Fitting a nanobody to a DUF4286 protein

A surface that mixes oily side chains, acidic glutamates and exposed strand backbone poses a chemical problem: a binder must cover the nonpolar parts without leaving polar groups cut off from both water and a partner. Here that surface belongs to a DUF4286 domain-containing protein from Porphyromonas, and the binder is a nanobody. All structures and binding effects below are computed, not measured.

Target sequence: MKGYLYNVTISGDRSCSDDLLYYVEHRLFPAWSEREGWSAAKLLRIPTPVEDGVSVALQFELASPALLEGFELIEDPLVTRVLELYGERVGFFPTLMEIIGR

Starting nanobody: QVQLQESGGGLVQPGGSLRLSCAASGFTFSSYFMGWVRQAPGEGREWVSAITPKSRHTYYADSVKGRFTIARDNVKNTLYLLMDSLKSDDTAVYYCARQGPRLSLSVKYVDYWGQGTQVTVSS

In silico complex, binder last:
């Protein structure tokens, strides 16, 4: 059975790295992990030099792209909170991928 | 083709007000995160304000909070920047900007720009 991987990469500069990591780990990732149909949740840190800030990937397996219906990254209150607090120092990059191999 | 056309700039005294407009065409305006960016003489481009597709959230640089208001009209495909209490430091070319696929307030990830409209605040 084919499935999909919904990945959101979140980056922050050095000035907000610790705060952003704490928020993602304790607020954002748990909340998204509770969404119906969003399974096999993983929170991954992408190794980067400390001076470059932080980059993490939040990954969820979906049986169908339809499970993203009603989810708008740009309108998510947890995402908008981060944009309000940190402005241009943070970014979110969503990628939906089809799982085509083992 | 994506087109963004700014208007409404001009010369104004400190403490004055202006309303900038941006007419958008060539894309589904109501689906995009939109914003304003400015460039003062001899400086890089600075992010000013942004608004979500459905106007539910607005964002402002600290330098303009409380003085500027971003708005959009998705029927007329027009973005606005209402500027009050203008200061000499607000003198810049103001650009209408469409955000690219990365959700960020950084000017680095703007995928389309207008030609800009000049705002000059001088006594």

Numbering is sequential along each chain and follows no antibody scheme. At the start, the binder's CDR3 sets Leu103 among target Leu73, Ile74, Leu83 and Phe92, with a backbone-to-backbone hydrogen bond to Phe92. In CDR1, Phe33 meets target Ile74, and in CDR2, Lys54 forms a salt bridge with target Glu72. Every swap is in the binder, and each mutant is built from and compared with the working design, the best so far.

The S55G+L105F mutant is predicted to bind far less strongly than the starting design. Binder Ser55 in CDR2 has no steady contact, while Leu105 in CDR3 rests against target Gly87 and Glu88. The mutant cannot be placed reliably on the target, so the cause stays open.

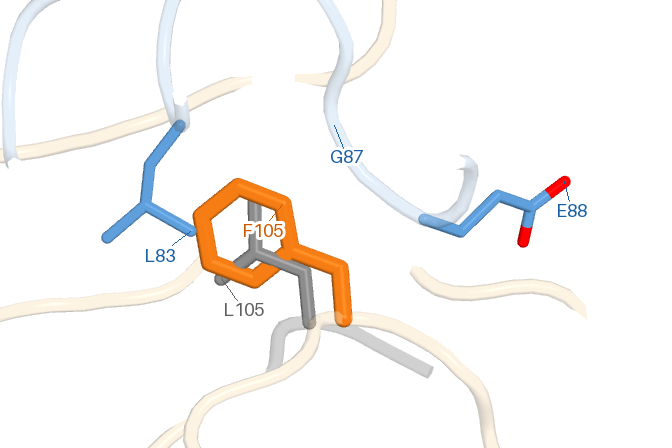
L105F is shown with the old side chain in gray, the new one in orange and target Leu83, Gly87 and Glu88 in blue. Here and below, any dashes link polar atoms that lie close in one sampled model; some don't hold up in repeat predictions, and the text doesn't count them.

Carrying R102Y, the binder is expected to attach about as firmly as before. This CDR3 position gives up a hydrogen bond to target Ser11 but keeps target Phe93, which binder Tyr109 now also touches. The trade appears even, and the swap is not kept.

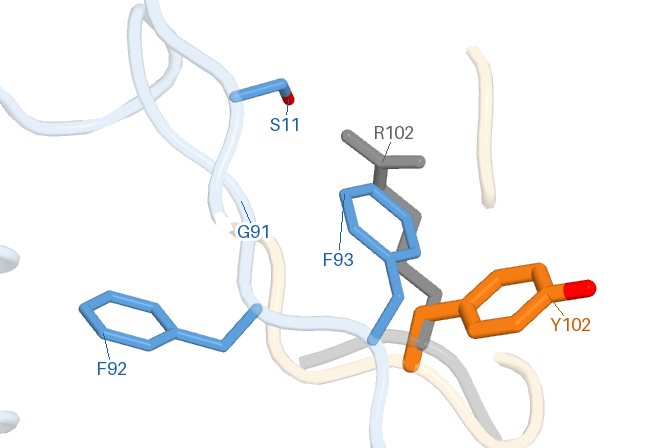
R102Y is shown beside target Ser11, Gly91, Phe92 and Phe93.

With H57F included, the binder is predicted to track the working design closely. In CDR2, phenylalanine keeps histidine's contact with target Thr80 and adds target Glu75. Either ring seems to serve, and the working design stands.

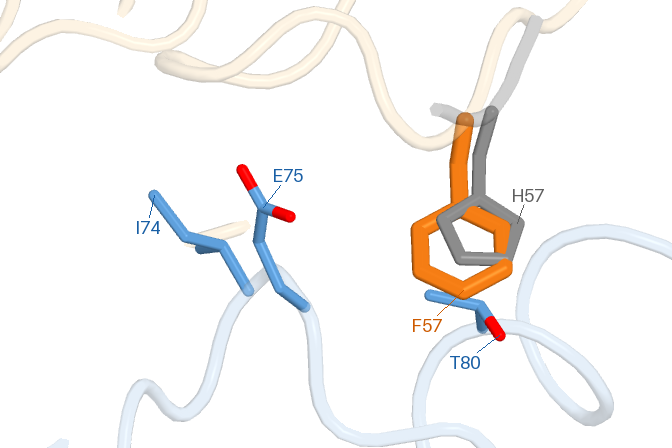
H57F is shown beside target Ile74, Glu75 and Thr80.

The expectation is that S104H greatly weakens binding. The binder's serine, in CDR3, only grazes target Val90 and Gly91, and histidine yields no dependable complex. A light contact may still leave too little room for a ring.

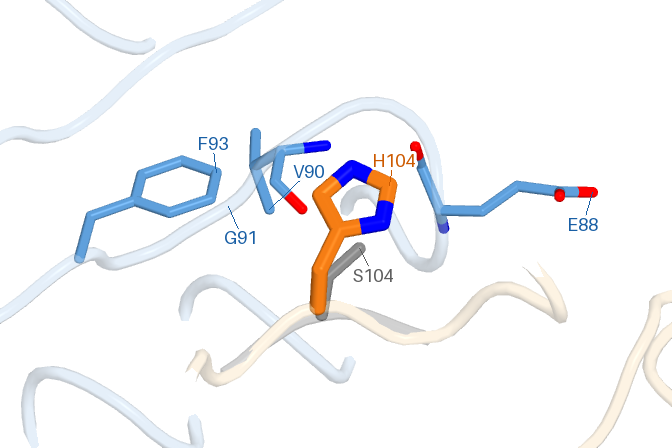
S104H is shown with target Glu88, Val90, Gly91 and Phe93.

Following F33V+L103W+L105Y, the modelled complex shows severely impaired binding. The swaps shrink a side chain on target Ile74 and enlarge both CDR3 leucines, and no trustworthy arrangement emerges. Crowding around target Leu83 and Phe92 is plausible, but no single swap can be blamed.

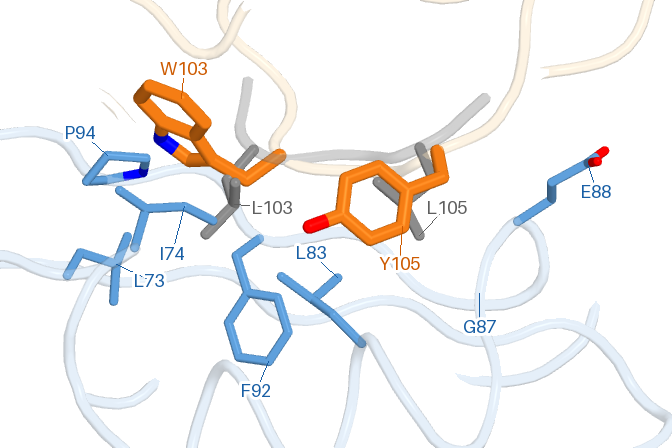
L103W+L105Y is shown among target residues including Ile74, Leu83, Glu88 and Phe92.

The F33L+H57F+R102Y mutant's predicted grip is tighter, and it becomes the working design. Binder Tyr102 lies along target Gly91, Phe92 and Phe93, and binder Ser104 gains a hydrogen bond to the target's Val90 backbone. Binder Phe57 retains target Thr80, while Leu33 only brushes target Ile74 and Leu105 leaves target Glu88. A flat ring may suit the strand, but H57F and R102Y each changed little alone, pointing to F33L or the combination.

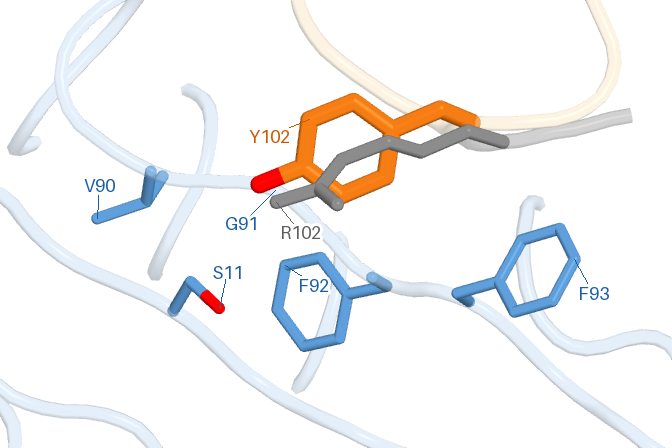
R102Y is shown with target Ser11 and Val90 through Phe93.

The T52S mutant is computed to bind more strongly and is carried forward. In CDR2, threonine's hydrogen bond to target Glu75 gives way to serine's contact with target Ile74. Binder Leu33 and Phe57 also settle onto that isoleucine, and Phe57 reaches target Leu83. Removing a methyl group may allow closer nonpolar packing, outweighing the loss of the binder's Lys54 salt bridge and Ser104 hydrogen bond.

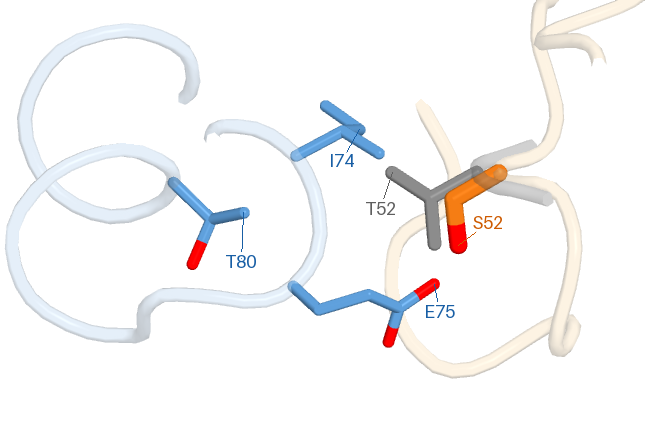
T52S is shown with target Ile74, Glu75 and Thr80.

Carrying K54Y+Y102L, the binder is expected to attach less firmly. Binder Tyr54 keeps lysine's contact with target Glu75, adds a backbone hydrogen bond there and reaches target Glu72. Binder Leu102 meets target Gly91 and Phe93, but binder Tyr109 loses that phenylalanine. Lost aromatic packing may matter, though the contacts, mostly gains, do not clearly explain the decline.

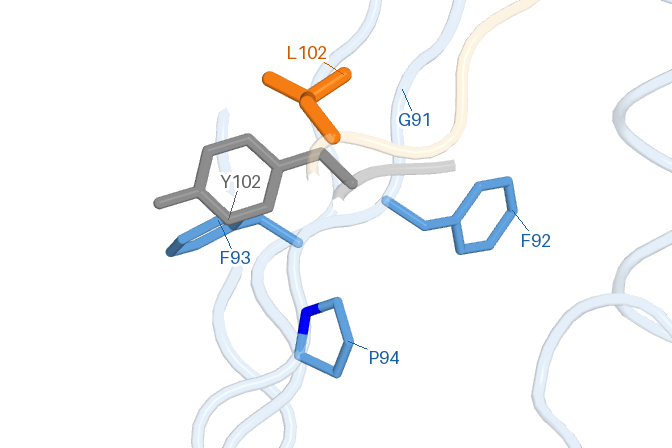
Y102L is shown against target Gly91 through Pro94.

With S52T+S55G+Y102R included, the binder is predicted to underperform the working design. Hydrogen bonds to target Glu75 and Ser11 return, as does the salt bridge to target Glu72, while binder Phe57 loses target Ile74 and binder Tyr109 loses target Phe93. These polar links, which compete with water, seem a poor exchange for the packing.

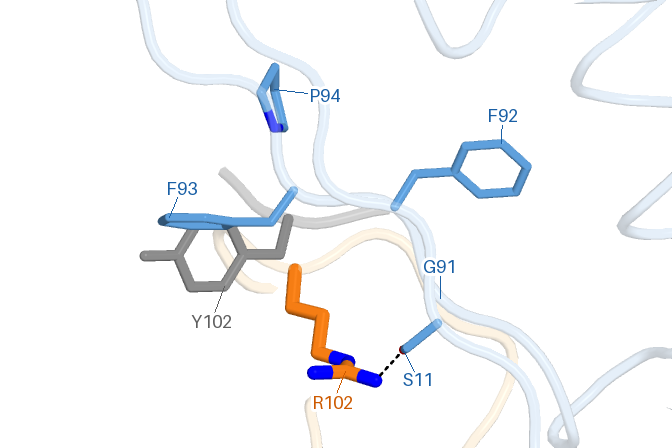
Y102R is shown with target Ser11 and Gly91 through Pro94.

The prediction is that P53K+L105K strengthens binding, and both swaps join the working design. In CDR2, position 53 trades proline's contact with target Ile74 for contact and a backbone hydrogen bond with target Glu72. Binder Lys105 keeps target Gly87 and Glu88 and adds Leu83, while binder Ser52 turns from target Ile74 to bond with Glu75. Lysines plausibly suit these acidic surroundings, although neither forms a salt bridge.

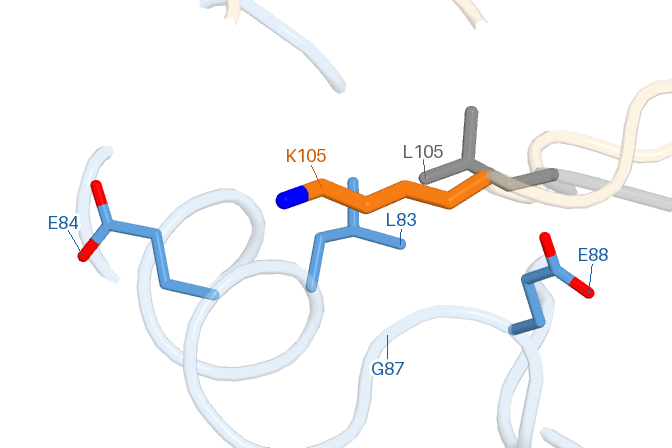
L105K is shown with target Leu83, Glu84, Gly87 and Glu88.

Following S52T+K105L, the modelled complex shows greatly impaired binding. Both positions keep their target partners, but binder Tyr102 loses a hydrogen bond that it makes to the target's Gly91 backbone in the working design. That loss and the missing positive charge may both contribute.

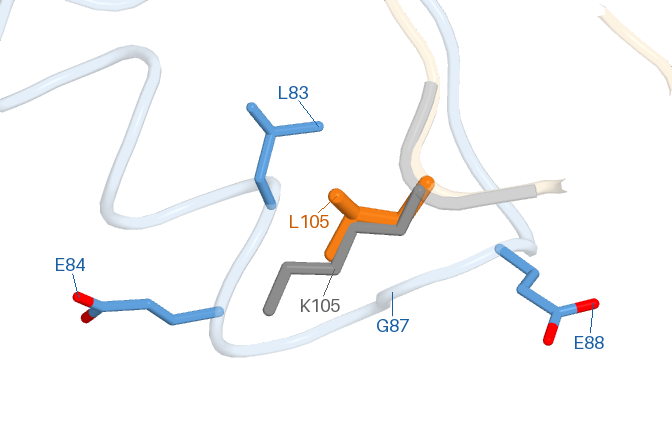
K105L is shown beside target Leu83, Glu84, Gly87 and Glu88.

The S52T+Y102H+S104P mutant's computed grip is far looser. Binder His102 keeps only target Phe93 of tyrosine's partners, Pro104 presses against target Leu83 and Glu88, and Thr52 still bonds to target Glu75. Binder Phe57 loses target Ile74 and Thr80. Despite new contacts from binder Tyr59, the fit seems disturbed across both loops.

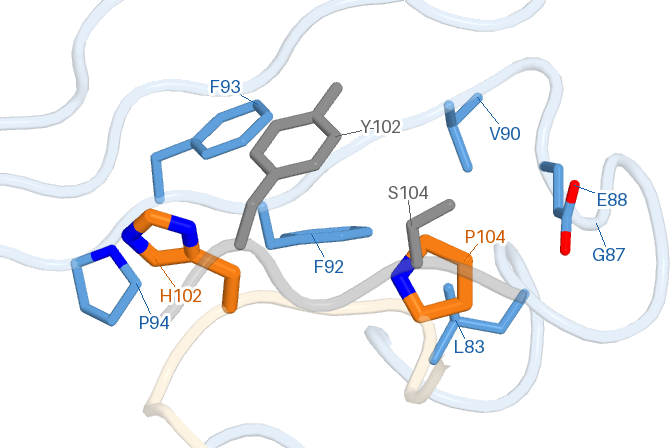
Y102H+S104P is shown among target residues including Leu83, Glu88, Phe92 and Phe93.

The K105L mutant is predicted to bind far less strongly. Leucine keeps target Gly87 and Glu88 but loses Leu83, and the nanobody shifts. Binder Ser52 and Lys53 lose their hydrogen bonds, although Lys53 gains a salt bridge with target Glu72. This isolates binder Lys105 as important in this background, perhaps because its length and charge hold the nanobody in register.

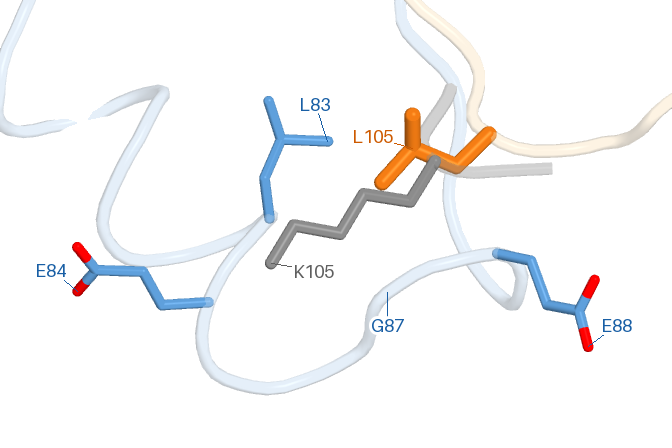
K105L is shown near target Leu83, Glu84, Gly87 and Glu88.

Carrying S52G+P101G, the binder is expected to attach much less firmly. Binder position 52 loses its bond to target Glu75, and in CDR3, Gly101 merely skims target Phe93, where proline makes solid contact. Binder Phe57 also leaves target Glu75 and Thr80. Glycines remove contact surface and probably loosen both loops.

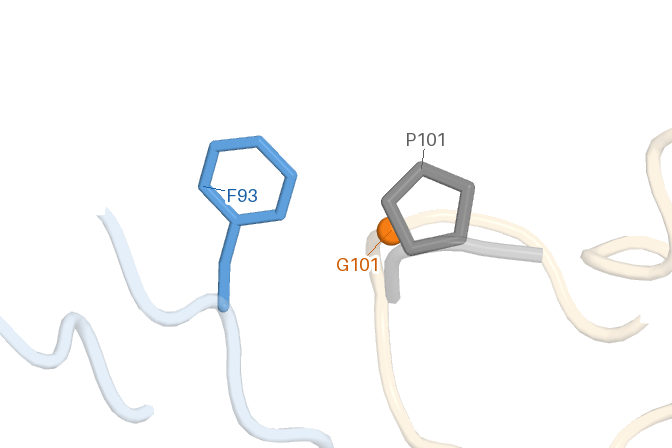
P101G is shown beside target Phe93.

With P101I included, predicted binding stays close to that of the working design, which is retained. Isoleucine preserves proline's contact with target Phe93 and adds target Pro94. Nonpolar surface thus seems sufficient here, even without proline's ring.

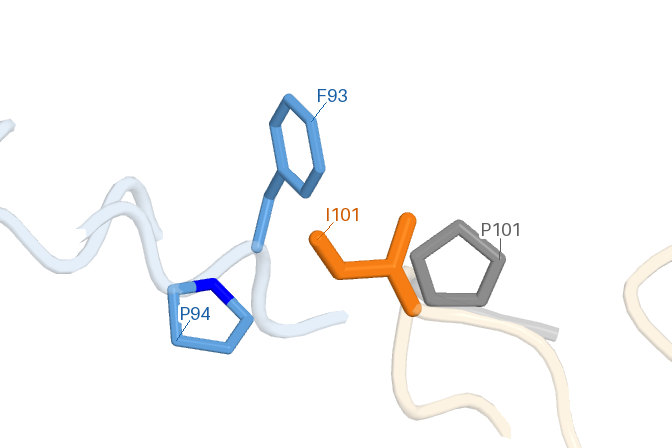
P101I is shown beside target Phe93 and Pro94.

The expectation is that P101N+L103W+K105S sharply weakens binding. No reliable complex is found, so only the old contacts offer clues. The swaps put a polar group by target Phe93, enlarge the leucine in the target's hydrophobic cluster and remove the lysine by target Glu88. Any of these could hurt.

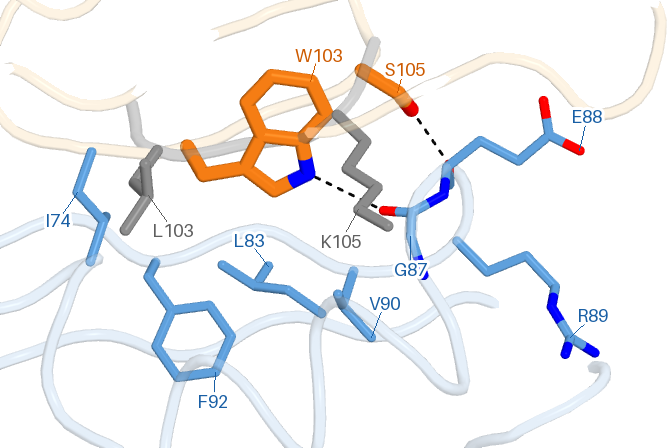
L103W+K105S is shown among target residues including Ile74, Leu83, Glu88 and Phe92.

Following K53R+L103T, modelled binding is severely impaired, and the nanobody's placement becomes uncertain. Arginine preserves the charge near target Glu72, whereas threonine is shorter and more polar than the leucine contacting target Leu73, Ile74, Leu83 and Phe92. L103T is the likelier cause, though it is not tested alone.

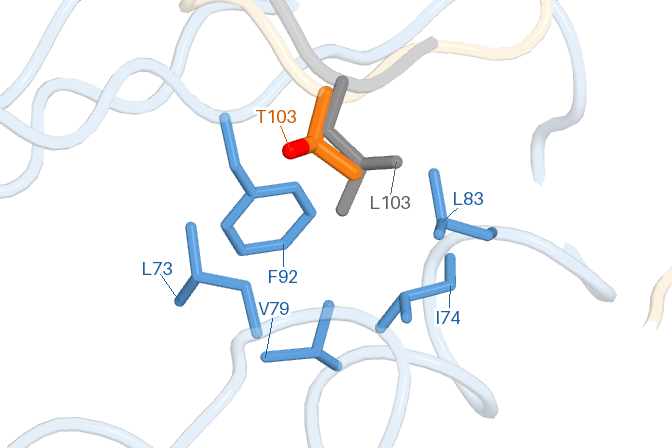
L103T is shown with target Leu73, Ile74, Val79, Leu83 and Phe92.

The S52T+P101F+Y102R mutant's predicted grip is much looser. It alters the binder's serine at target Glu75, adds bulk by target Phe93 and removes the tyrosine bonded to target Gly91. S52T and Y102R also appeared together in an earlier decline, but without a credible structure the cause remains unresolved.

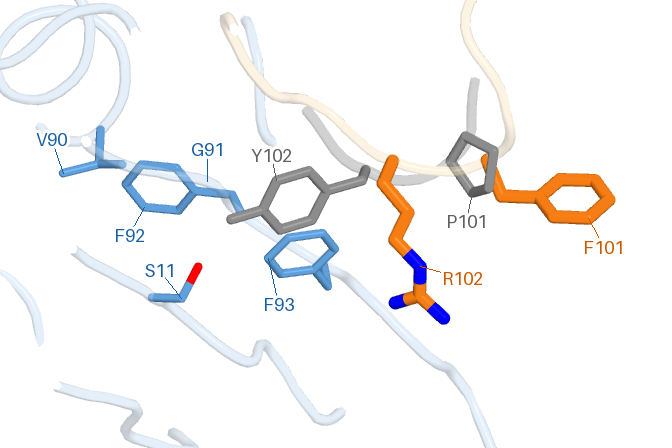
P101F+Y102R is shown with target Ser11 and Val90 through Phe93.

The best design overall carries F33L+T52S+P53K+H57F+R102Y+L105K. Its interface is modelled with confidence, and it is predicted to bind far better than the start.

Final nanobody: QVQLQESGGGLVQPGGSLRLSCAASGFTFSSYLMGWVRQAPGEGREWVSAISKKSRFTYYADSVKGRFTIARDNVKNTLYLLMDSLKSDDTAVYYCARQGPYLSKSVKYVDYWGQGTQVTVSS

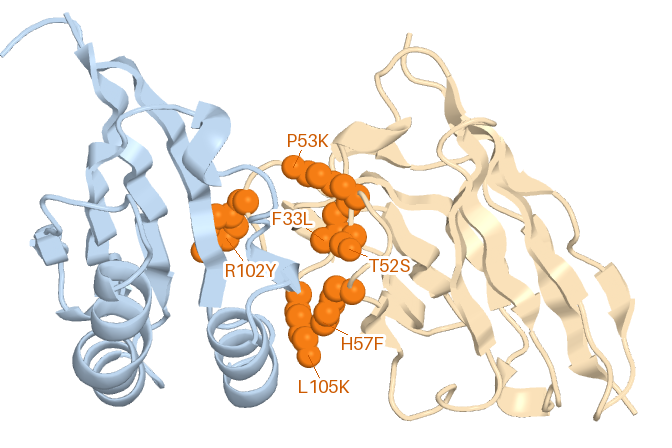
The final complex is shown with the target in pale blue, the binder in pale orange and the side chains that differ from the start as orange spheres.

Against this target, the predictions favor a CDR3 with Leu103 in the hydrophobic cluster and its backbone paired with target Phe92. Around it they favor Tyr102 along the target's Gly91 to Phe93 strand, proline or isoleucine at 101, a small serine at 104, and Lys105 reaching across target Leu83 toward Glu88. In the other loops, they favor binder Leu33 and Phe57 on target Ile74, with Ser52, Lys53 and Arg56 meeting target Glu72 and Glu75. Of the changes kept, only Ser52 and Lys105 show their value through single swaps.

The predictions disfavor rings at binder position 104, and combinations that resize Leu103, put aromatics at 105 or replace contacting residues with glycine. They also caution against trading nonpolar packing for extra hydrogen bonds or salt bridges, which repeatedly appear in mutants expected to bind worse.